Building a nanobody against an XRE-family regulator from Chitinophaga

The target was a transcriptional regulator of the XRE family from Chitinophaga, possibly one domain of the full protein. XRE-family proteins typically bind DNA through a helix-turn-helix fold. The binder was a nanobody, a single antibody domain that usually grips its target with three loops, CDR1 to CDR3. Nothing here was measured: the structures and the binding outcomes are all computational predictions. Residues are numbered sequentially along each chain.

Target sequence: MAEISKIDRYIIDKVRERRLELNITQVDLSLRLEKSDKYISQFESYKTGRRYSAFMINEIAKALDCSPRDFWPEKAL
Starting nanobody: QVQLQESGGGLVQAGGSLRLSCAASGSISDIDMETWYRQAPGKQREWVATMLSDGATYYASSVEGRFTLSRDNAKNTVYLQMNSLKPEDTAVYYCNLADRRGNYWGQGTQVTVSS

The two are predicted to dock like this:
């Protein structure tokens, strides 16, 4: 069972933080991204080992009205 | 329809503790998440903490380790235990409940932390 990398976990956490700041549910964000209603929950569980692709990070930033850079740490982890 | 009532705010010295309550009543469908936000005068509303339907909890970095969410399902009440309070925690705290169809807000409870 592969452990989630520090960077993947960081990005997932930052996406979640922004989603929660906007009061957007996991289902709502999933649907905004035109995915199944469980899409976001699969990432936020960490247990799936899933990671957002660069393409999806950009799409998420558009959906959450922010810069894709907001999801990345200032320095390498 | 869902109605939310916050309580437990007040004046406390720095380093002290308060427990906020958010009691829900009315017709509740499946809850997606229950969230606390806070807003200090002249600032934008800030996310504080969220409990998801599966019980997972998440906290803003400014409060993690100091604030704890819990739920009493028999009372339909979510609690925010706030320990090691700082003057920066001074704000009106709002409870929000999101279900599949909408968002419901309480009227807020004032928390004031004196130095």
């Amino acid at each position: 069972m592969a452990e989630i990398s520090k960077i993947d976990r960081y990005i997932i956490d930052k996406v979640r933080e922004r989603r929660l700041e906007l009061n957007i549910t996991q289902v709502d964000l999933s649907l905004r991204l035109e995915k199944s209603d469980k899409y976001i929950s699969q990432f936020e569980s960490y247990k799936t080992g899933r990671r957002y692709s660069a393409f999806m990070i950009n799409e998420i930033a558009k959906a959450l009205d922010c810069s894709p850079r907001d999801f990345w740490p200032e320095k390498a982890l | 329809q869902v109605q939310l009532q916050e309580s437990g705010g007040g004046l406390v010295q720095a380093g002290g503790s308060l427990r906020l309550s958010c009691a829900a009543s009315g017709s509740i469908s499946d809850i997606d998440m229950e969230t606390w936000y806070r807003q200090a005068p002249g600032k934008q509303r800030e996310w504080v903490a969220t409990m998801l339907s599966d019980g997972a909890t998440y906290y803003a970095s400014s409060v993690e380790g100091r604030f704890t969410l819990s739920r009493d399902n028999a009372k339909n009440t979510v609690y925010l235990q706030m320990n090691s309070l700082k003057p920066e925690d001074t704000a009106v705290y709002y409870c929000n409940l999101a279900d599949r169809r909408g968002n419901y807000w309480g009227q807020g409870t004032q928390v004031t932390v004196s130095s």

In its modelled pose, the starting design sat over a helix of the target and the loop after it. In CDR1, Met33 reached into the center, packing on target Leu20, Asn23, Ile24 and Thr25, while Asp32 lay against Thr25. In CDR2, Thr50 packed on Leu20 and Tyr58 on Arg16, and Leu52 made only slight contact with Gln26. In CDR3, Asn103 hydrogen-bonded with target Asn23, which Asn96 just grazed. Two framework residues helped: Tyr37 hydrogen-bonded with Asn23 and the backbone of Leu20, and Trp47 packed on Glu17, Leu20 and Glu21. This design was the first baseline. Each mutant was built on the current baseline and replaced it only if it ranked better.

The first mutant combined p.Asp32Tyr, at the Thr25 contact, with p.Tyr58Asp, at the Arg16 contact. Its predicted affinity for the target, versus the baseline, was lower. Neither new side chain could be placed reliably. Aspartate offers charge to Arg16 but little surface, so lost packing at position 58 may have contributed.

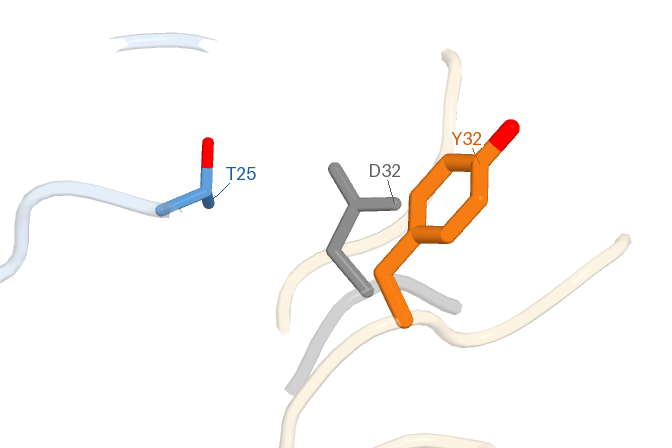
Close-up of p.Asp32Tyr, with the old side chain in gray, the new one in orange and target residue Thr25 in blue. Dashes in these pictures mark polar contacts in a single prediction; only those that persist from model to model count as bonds in the text.

The next mutant changed the same two residues, beside Thr25 and Arg16, to tryptophan: p.Asp32Trp and p.Tyr58Trp. The binder was predicted to underperform the baseline. The model gave no dependable contacts for either tryptophan. Position 58 kept an aromatic ring this time, so excess bulk at one or both sites is a possible reason.

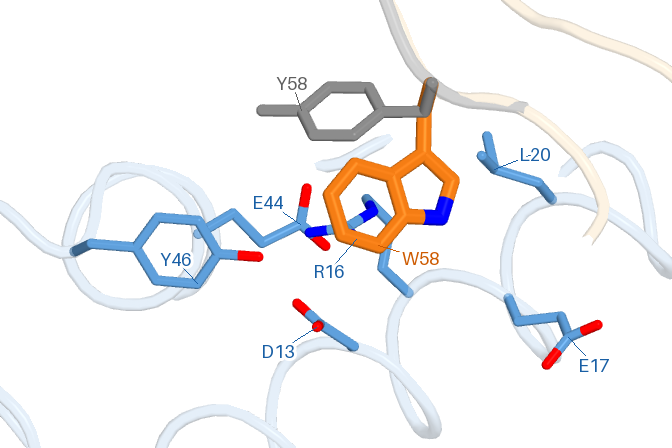
Close-up of p.Tyr58Trp with target residues Asp13, Arg16, Glu17, Leu20, Glu44 and Tyr46.

A four-fold mutant followed: p.Thr50Ile at the Leu20 contact, p.Leu52Gln near Gln26, p.Tyr58Phe on Arg16, and p.Asn103Leu, which replaced the hydrogen-bonding partner of target Asn23. By prediction, it was a worse binder. The new contacts were left unresolved. Leucine's side chain cannot hydrogen-bond, which probably cost the link to Asn23, but the four effects cannot be separated.

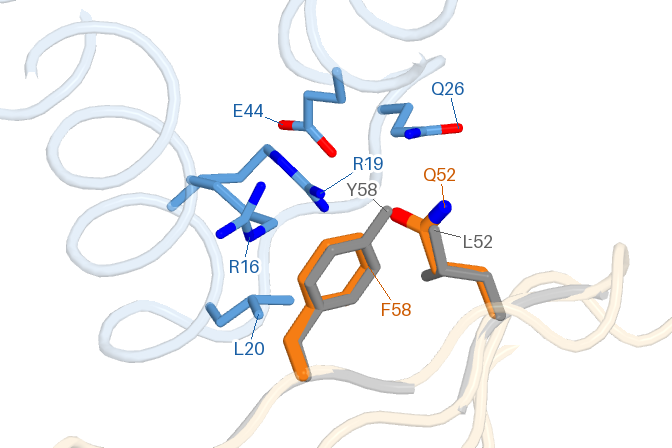
Close-up of p.Tyr58Phe and p.Leu52Gln with target residues Arg16, Arg19, Leu20, Gln26 and Glu44.

The same four positions, with the same baseline contacts, were then changed to p.Thr50Glu, p.Leu52Val, p.Tyr58Pro and p.Asn103Arg. In this mutant, modelled recognition of the target was poorer. Again the side chains had no trustworthy placement. A charged glutamate is a poor match for greasy Leu20, which may be part of the reason.

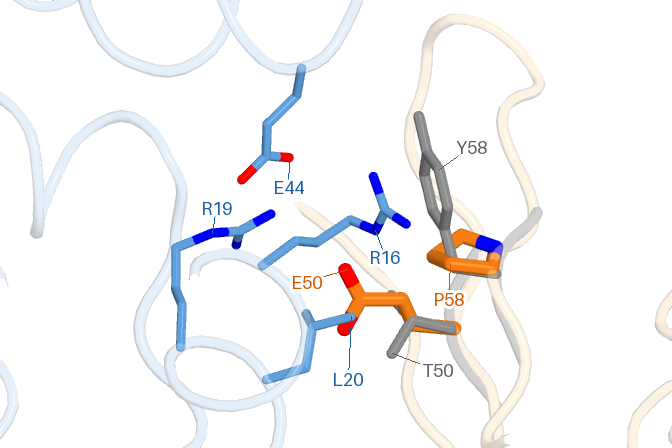
Close-up of p.Thr50Glu and p.Tyr58Pro with target residues Arg16, Arg19, Leu20 and Glu44.

The next mutant paired p.Tyr58Phe, at the residue packed on Arg16, with p.Asn103Glu, at the hydrogen bond to target Asn23. Predicted affinity versus the baseline was lower. No contacts could be assigned with confidence. Phenylalanine differs from tyrosine only by lacking the hydroxyl, so that group may matter, though the charge added at position 103 could equally be to blame.

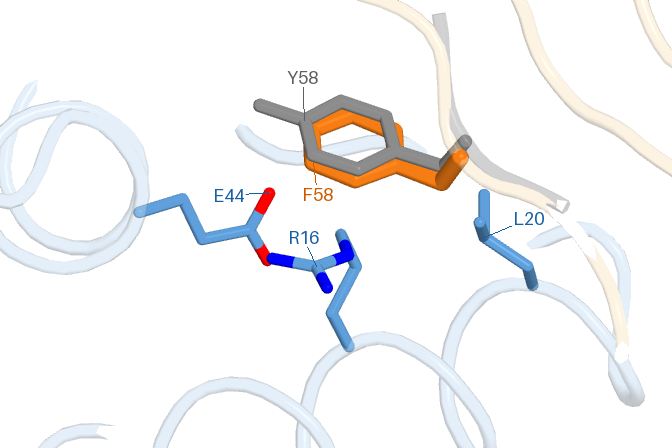
Close-up of p.Tyr58Phe with target residues Arg16, Leu20 and Glu44.

Then p.Tyr58Ile and p.Asn103Leu were made together, again at the Arg16 packing and the Asn23 hydrogen bond. This binder, too, was predicted to underperform the baseline. The replacements' positions were uncertain. Both swaps put a purely aliphatic side chain where a polar group had been, a likely handicap beside Arg16 and Asn23.

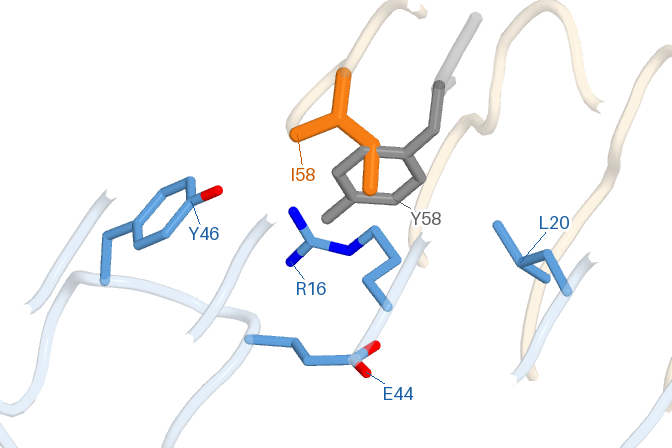
Close-up of p.Tyr58Ile with target residues Arg16, Leu20, Glu44 and Tyr46.

The following mutant carried p.Leu52Phe and p.Asn96His, at two residues with only slight contacts, to Gln26 and target Asn23 respectively. The prediction was a worse binder. With no clear view of either new side chain, the contacts do not explain the loss.

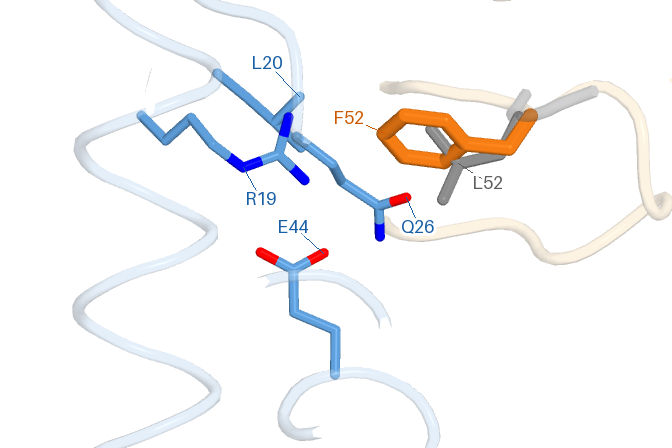
Close-up of p.Leu52Phe with target residues Arg19, Leu20, Gln26 and Glu44.

Next came p.Asp30Ser, in CDR1 at a residue with no steady target contact, and p.Leu52Asp, again at the slight contact with Gln26. In this mutant, predicted recognition of the target was better, and it became the baseline. Yet the listed contacts did not change: Ser30 touched nothing steadily and Asp52 still only grazed Gln26. A negative charge in the neighborhood of Arg19 may have helped, although no salt bridge was modelled.

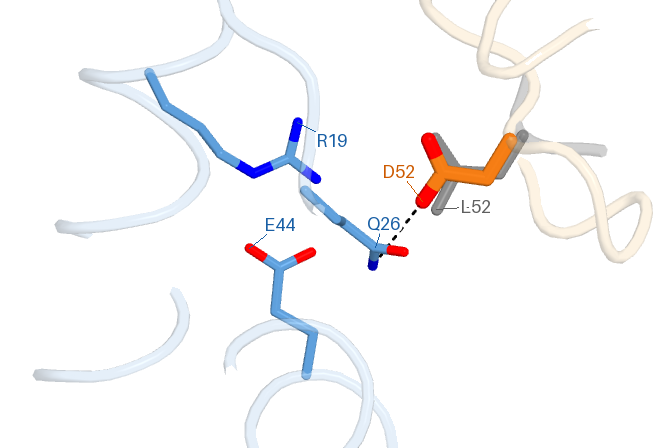
Close-up of p.Leu52Asp with target residues Arg19, Gln26 and Glu44.

On the new baseline, four substitutions were combined: p.Met33Ser at the central contact with Leu20, Asn23, Ile24 and Thr25; p.Thr50Ser on Leu20; p.Tyr58Asp on Arg16; and p.Asn103Thr at the hydrogen bond to target Asn23. Predicted affinity versus the baseline was far lower. None of the new side chains settled into a reliable position. Serine is much smaller and more polar than methionine, so lost nonpolar packing at position 33 is a plausible contributor.

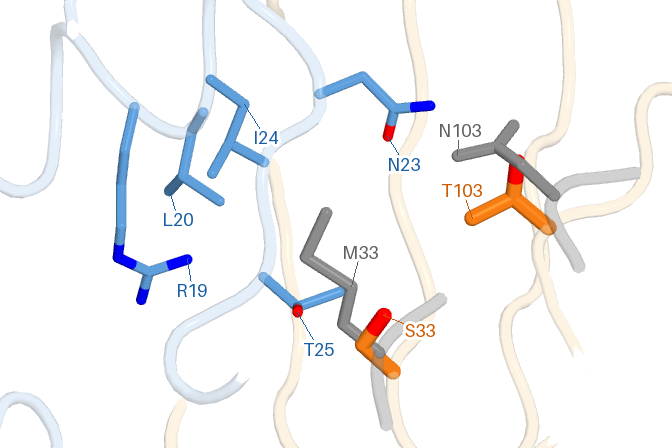
Close-up of p.Met33Ser and p.Asn103Thr with target residues Arg19, Leu20, Asn23, Ile24 and Thr25.

Another pair was p.Asp32Phe, against Thr25, and p.Tyr58Arg, against Arg16. The mutant was predicted to underperform the baseline. Its contacts stayed unclear. An arginine facing the target's own Arg16 would bring like charges together, a probable penalty.

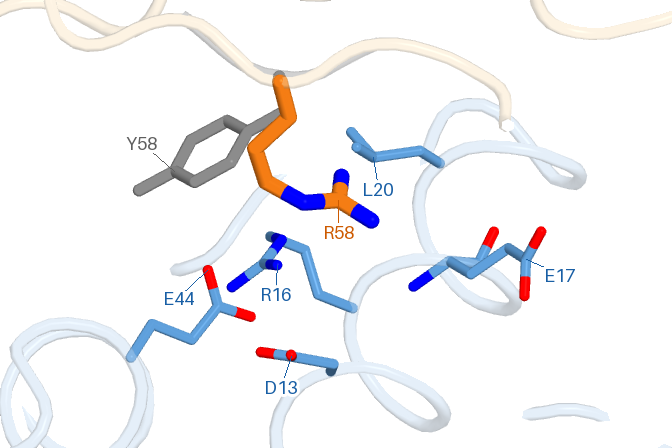
Close-up of p.Tyr58Arg with target residues Asp13, Arg16, Glu17, Leu20 and Glu44.

Four CDR2 and CDR3 substitutions came next: p.Thr50Ile on Leu20, p.Asp52Asn by Gln26, p.Asn96Ser at the slight contact with target Asn23, and p.Asn103Asp at the hydrogen bond to that same residue. This was predicted to be a much worse binder. The model again left the contacts open. Asn52 removed the negative charge gained earlier, which may account for some of the loss.

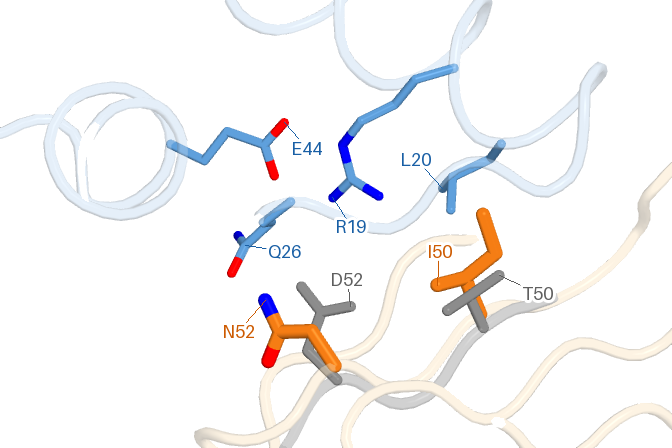
Close-up of p.Asp52Asn and p.Thr50Ile with target residues Arg19, Leu20, Gln26 and Glu44.

The next mutant held p.Asp32Thr on Thr25, p.Met33Tyr at the four-residue central contact, and p.Asn96Tyr and p.Asn103Gln, both beside target Asn23. Modelled recognition of the target was much poorer. No new contact was dependable. Tyrosine is bulkier and more rigid than methionine and may not suit the center of the interface.

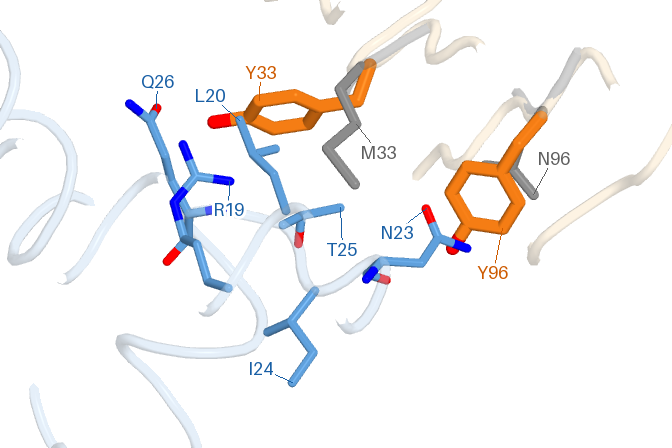
Close-up of p.Met33Tyr and p.Asn96Tyr with target residues Arg19, Leu20, Asn23, Ile24, Thr25 and Gln26.

A simpler pair kept p.Asn96Tyr, by target Asn23, and joined it to p.Met33Ile at the central contact. Predicted affinity versus the baseline was again far lower, with the side chains still poorly placed. Isoleucine is nonpolar like methionine but shorter, so reach may matter as well as greasiness; Tyr96 could also share the blame.

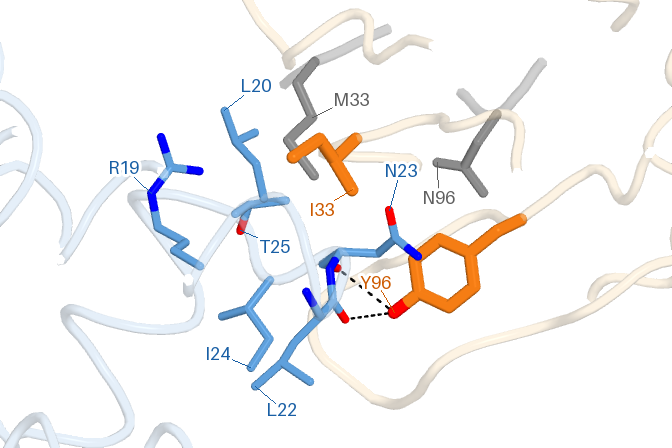
Close-up of p.Met33Ile and p.Asn96Tyr with target residues Arg19, Leu20, Leu22, Asn23, Ile24 and Thr25.

Two CDR2 residues changed next: p.Thr50Val, on Leu20, and p.Asp54Arg, at a site with no steady contact. The binder was predicted to outbind the baseline by a wide margin and took its place. Val50 still packed on Leu20, while Arg54 packed on Ser41 and hydrogen-bonded with Ser45. Elsewhere, Asp32 gained packing on Val27 and Tyr58 a hydrogen bond to the backbone of Glu44, while Met33 lost Ile24. The added contacts probably helped, but the two substitutions were not tested apart.

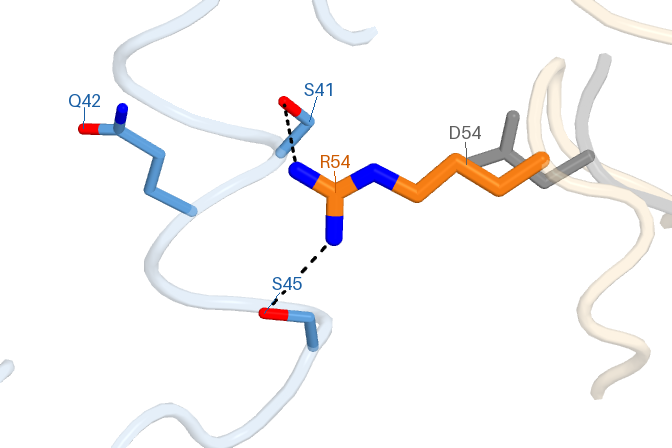
Close-up of p.Asp54Arg with target residues Ser41, Gln42 and Ser45.

The next four were p.Glu34Met and p.Thr57Leu, at residues without steady contacts, p.Val50Thr, on Leu20, and p.Asp52Gly, by Gln26. The prediction was a much worse binder, with no reliable new contacts. The last two removed a nonpolar side chain facing Leu20 and a negative charge, either of which could have hurt.

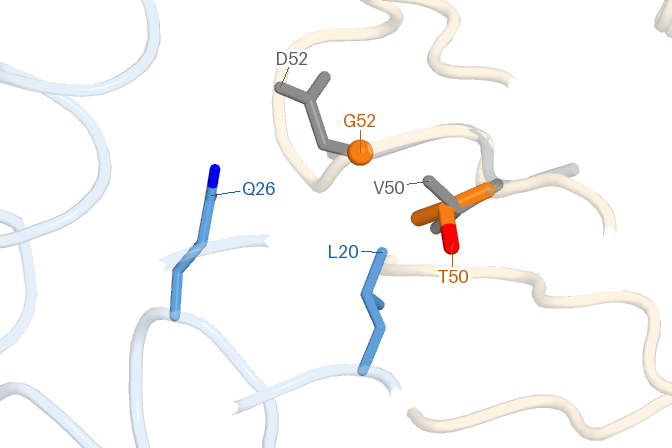
Close-up of p.Val50Thr and p.Asp52Gly with target residues Leu20 and Gln26.

Then came p.Asp52Glu, near Gln26; p.Arg54Asp, at the contacts with Ser41 and Ser45; p.Ala56Tyr, at a residue without steady contact; and p.Asn103Ser, at the hydrogen bond to target Asn23. Predicted recognition of the target was better, and this mutant became the baseline. Glu52 formed a salt bridge with Arg19 and packed on Gln26, despite the like charge of nearby Glu44. Tyr56 hydrogen-bonded with Lys47, Ser103 kept the bond to Asn23, and Asp54 made no steady contact. The new salt bridge and hydrogen bond plausibly outweighed the loss of Arg54's contacts.

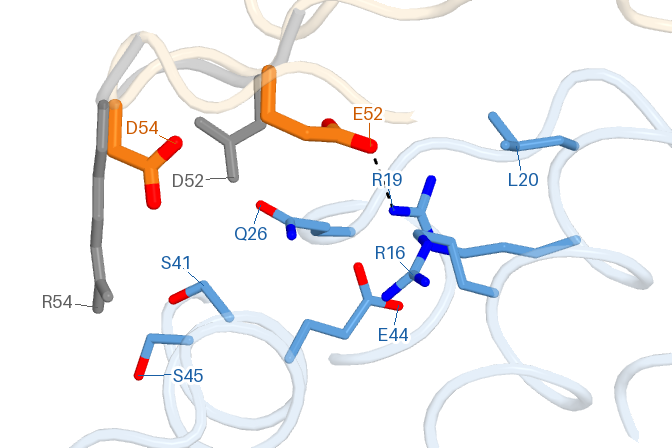
Close-up of p.Asp52Glu and p.Arg54Asp with target residues Arg16, Arg19, Leu20, Gln26, Ser41, Glu44 and Ser45.

Another mutant combined p.Asp32Leu, on Thr25; p.Glu52Thr, at the salt bridge with Arg19; p.Tyr58Leu, at Arg16 and the backbone of Glu44; and p.Ser103Tyr, at the Asn23 hydrogen bond. Predicted affinity versus the baseline was far lower. The binder shifted on the target. Leu32 still packed on Thr25, Thr52 moved onto Leu20, and Leu58 onto Glu17 and Leu20. Tyr103 packed on Asn23 and Thr25, hydrogen-bonded with their backbones and reached Asp28. These gains evidently did not compensate, perhaps because the Arg19 salt bridge was gone.

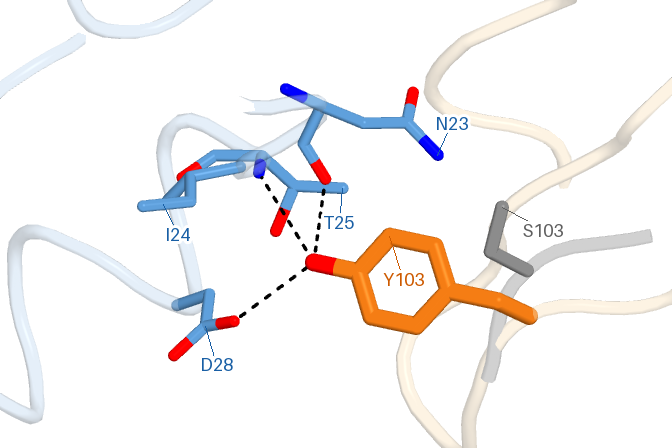
Close-up of p.Ser103Tyr with target residues Asn23, Ile24, Thr25 and Asp28.

The best design was therefore the one carrying Ser30, Val50, Glu52, Tyr56 and Ser103, with position 54 back to its original aspartate. It was predicted to bind far better than the start.

Final nanobody: QVQLQESGGGLVQAGGSLRLSCAASGSISSIDMETWYRQAPGKQREWVAVMESDGYTYYASSVEGRFTLSRDNAKNTVYLQMNSLKPEDTAVYYCNLADRRGSYWGQGTQVTVSS

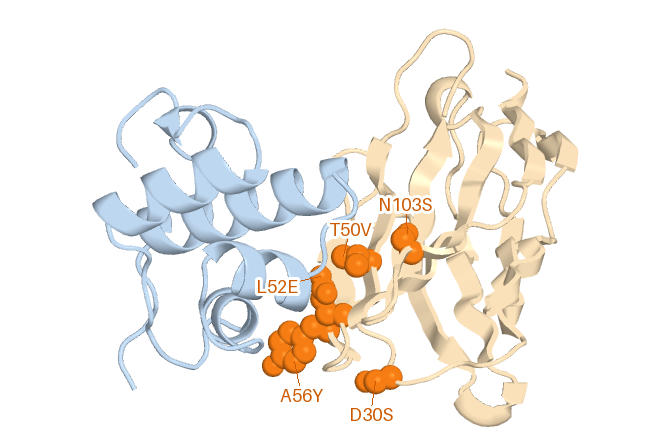
The whole final complex, target in pale blue and binder in pale orange, with side chains that differ from the start shown as orange spheres.

The predictions favor a binder that meets this target with a nonpolar center and a polar, charge-matched rim. At the center, binder position 33 wants methionine: serine, tyrosine and isoleucine all appeared in much weaker mutants. Position 50, facing Leu20, did best with valine, though isoleucine failed in company, so greasiness alone is no guarantee. Position 52 favors an acid, ideally glutamate paired with Arg19; neutral replacements all sat in losing combinations. Position 58 favors tyrosine over every alternative tried, and position 32 favors aspartate. Near target Asn23, position 103 suits asparagine or serine, while larger, charged or greasy replacements are best avoided, and asparagine at 96 is worth keeping. Tyrosine at 56 looks useful for reaching Lys47. Position 54 is more forgiving, since arginine and aspartate each featured in a gain. Almost all of these lessons come from combined substitutions, so each is a lead to test singly.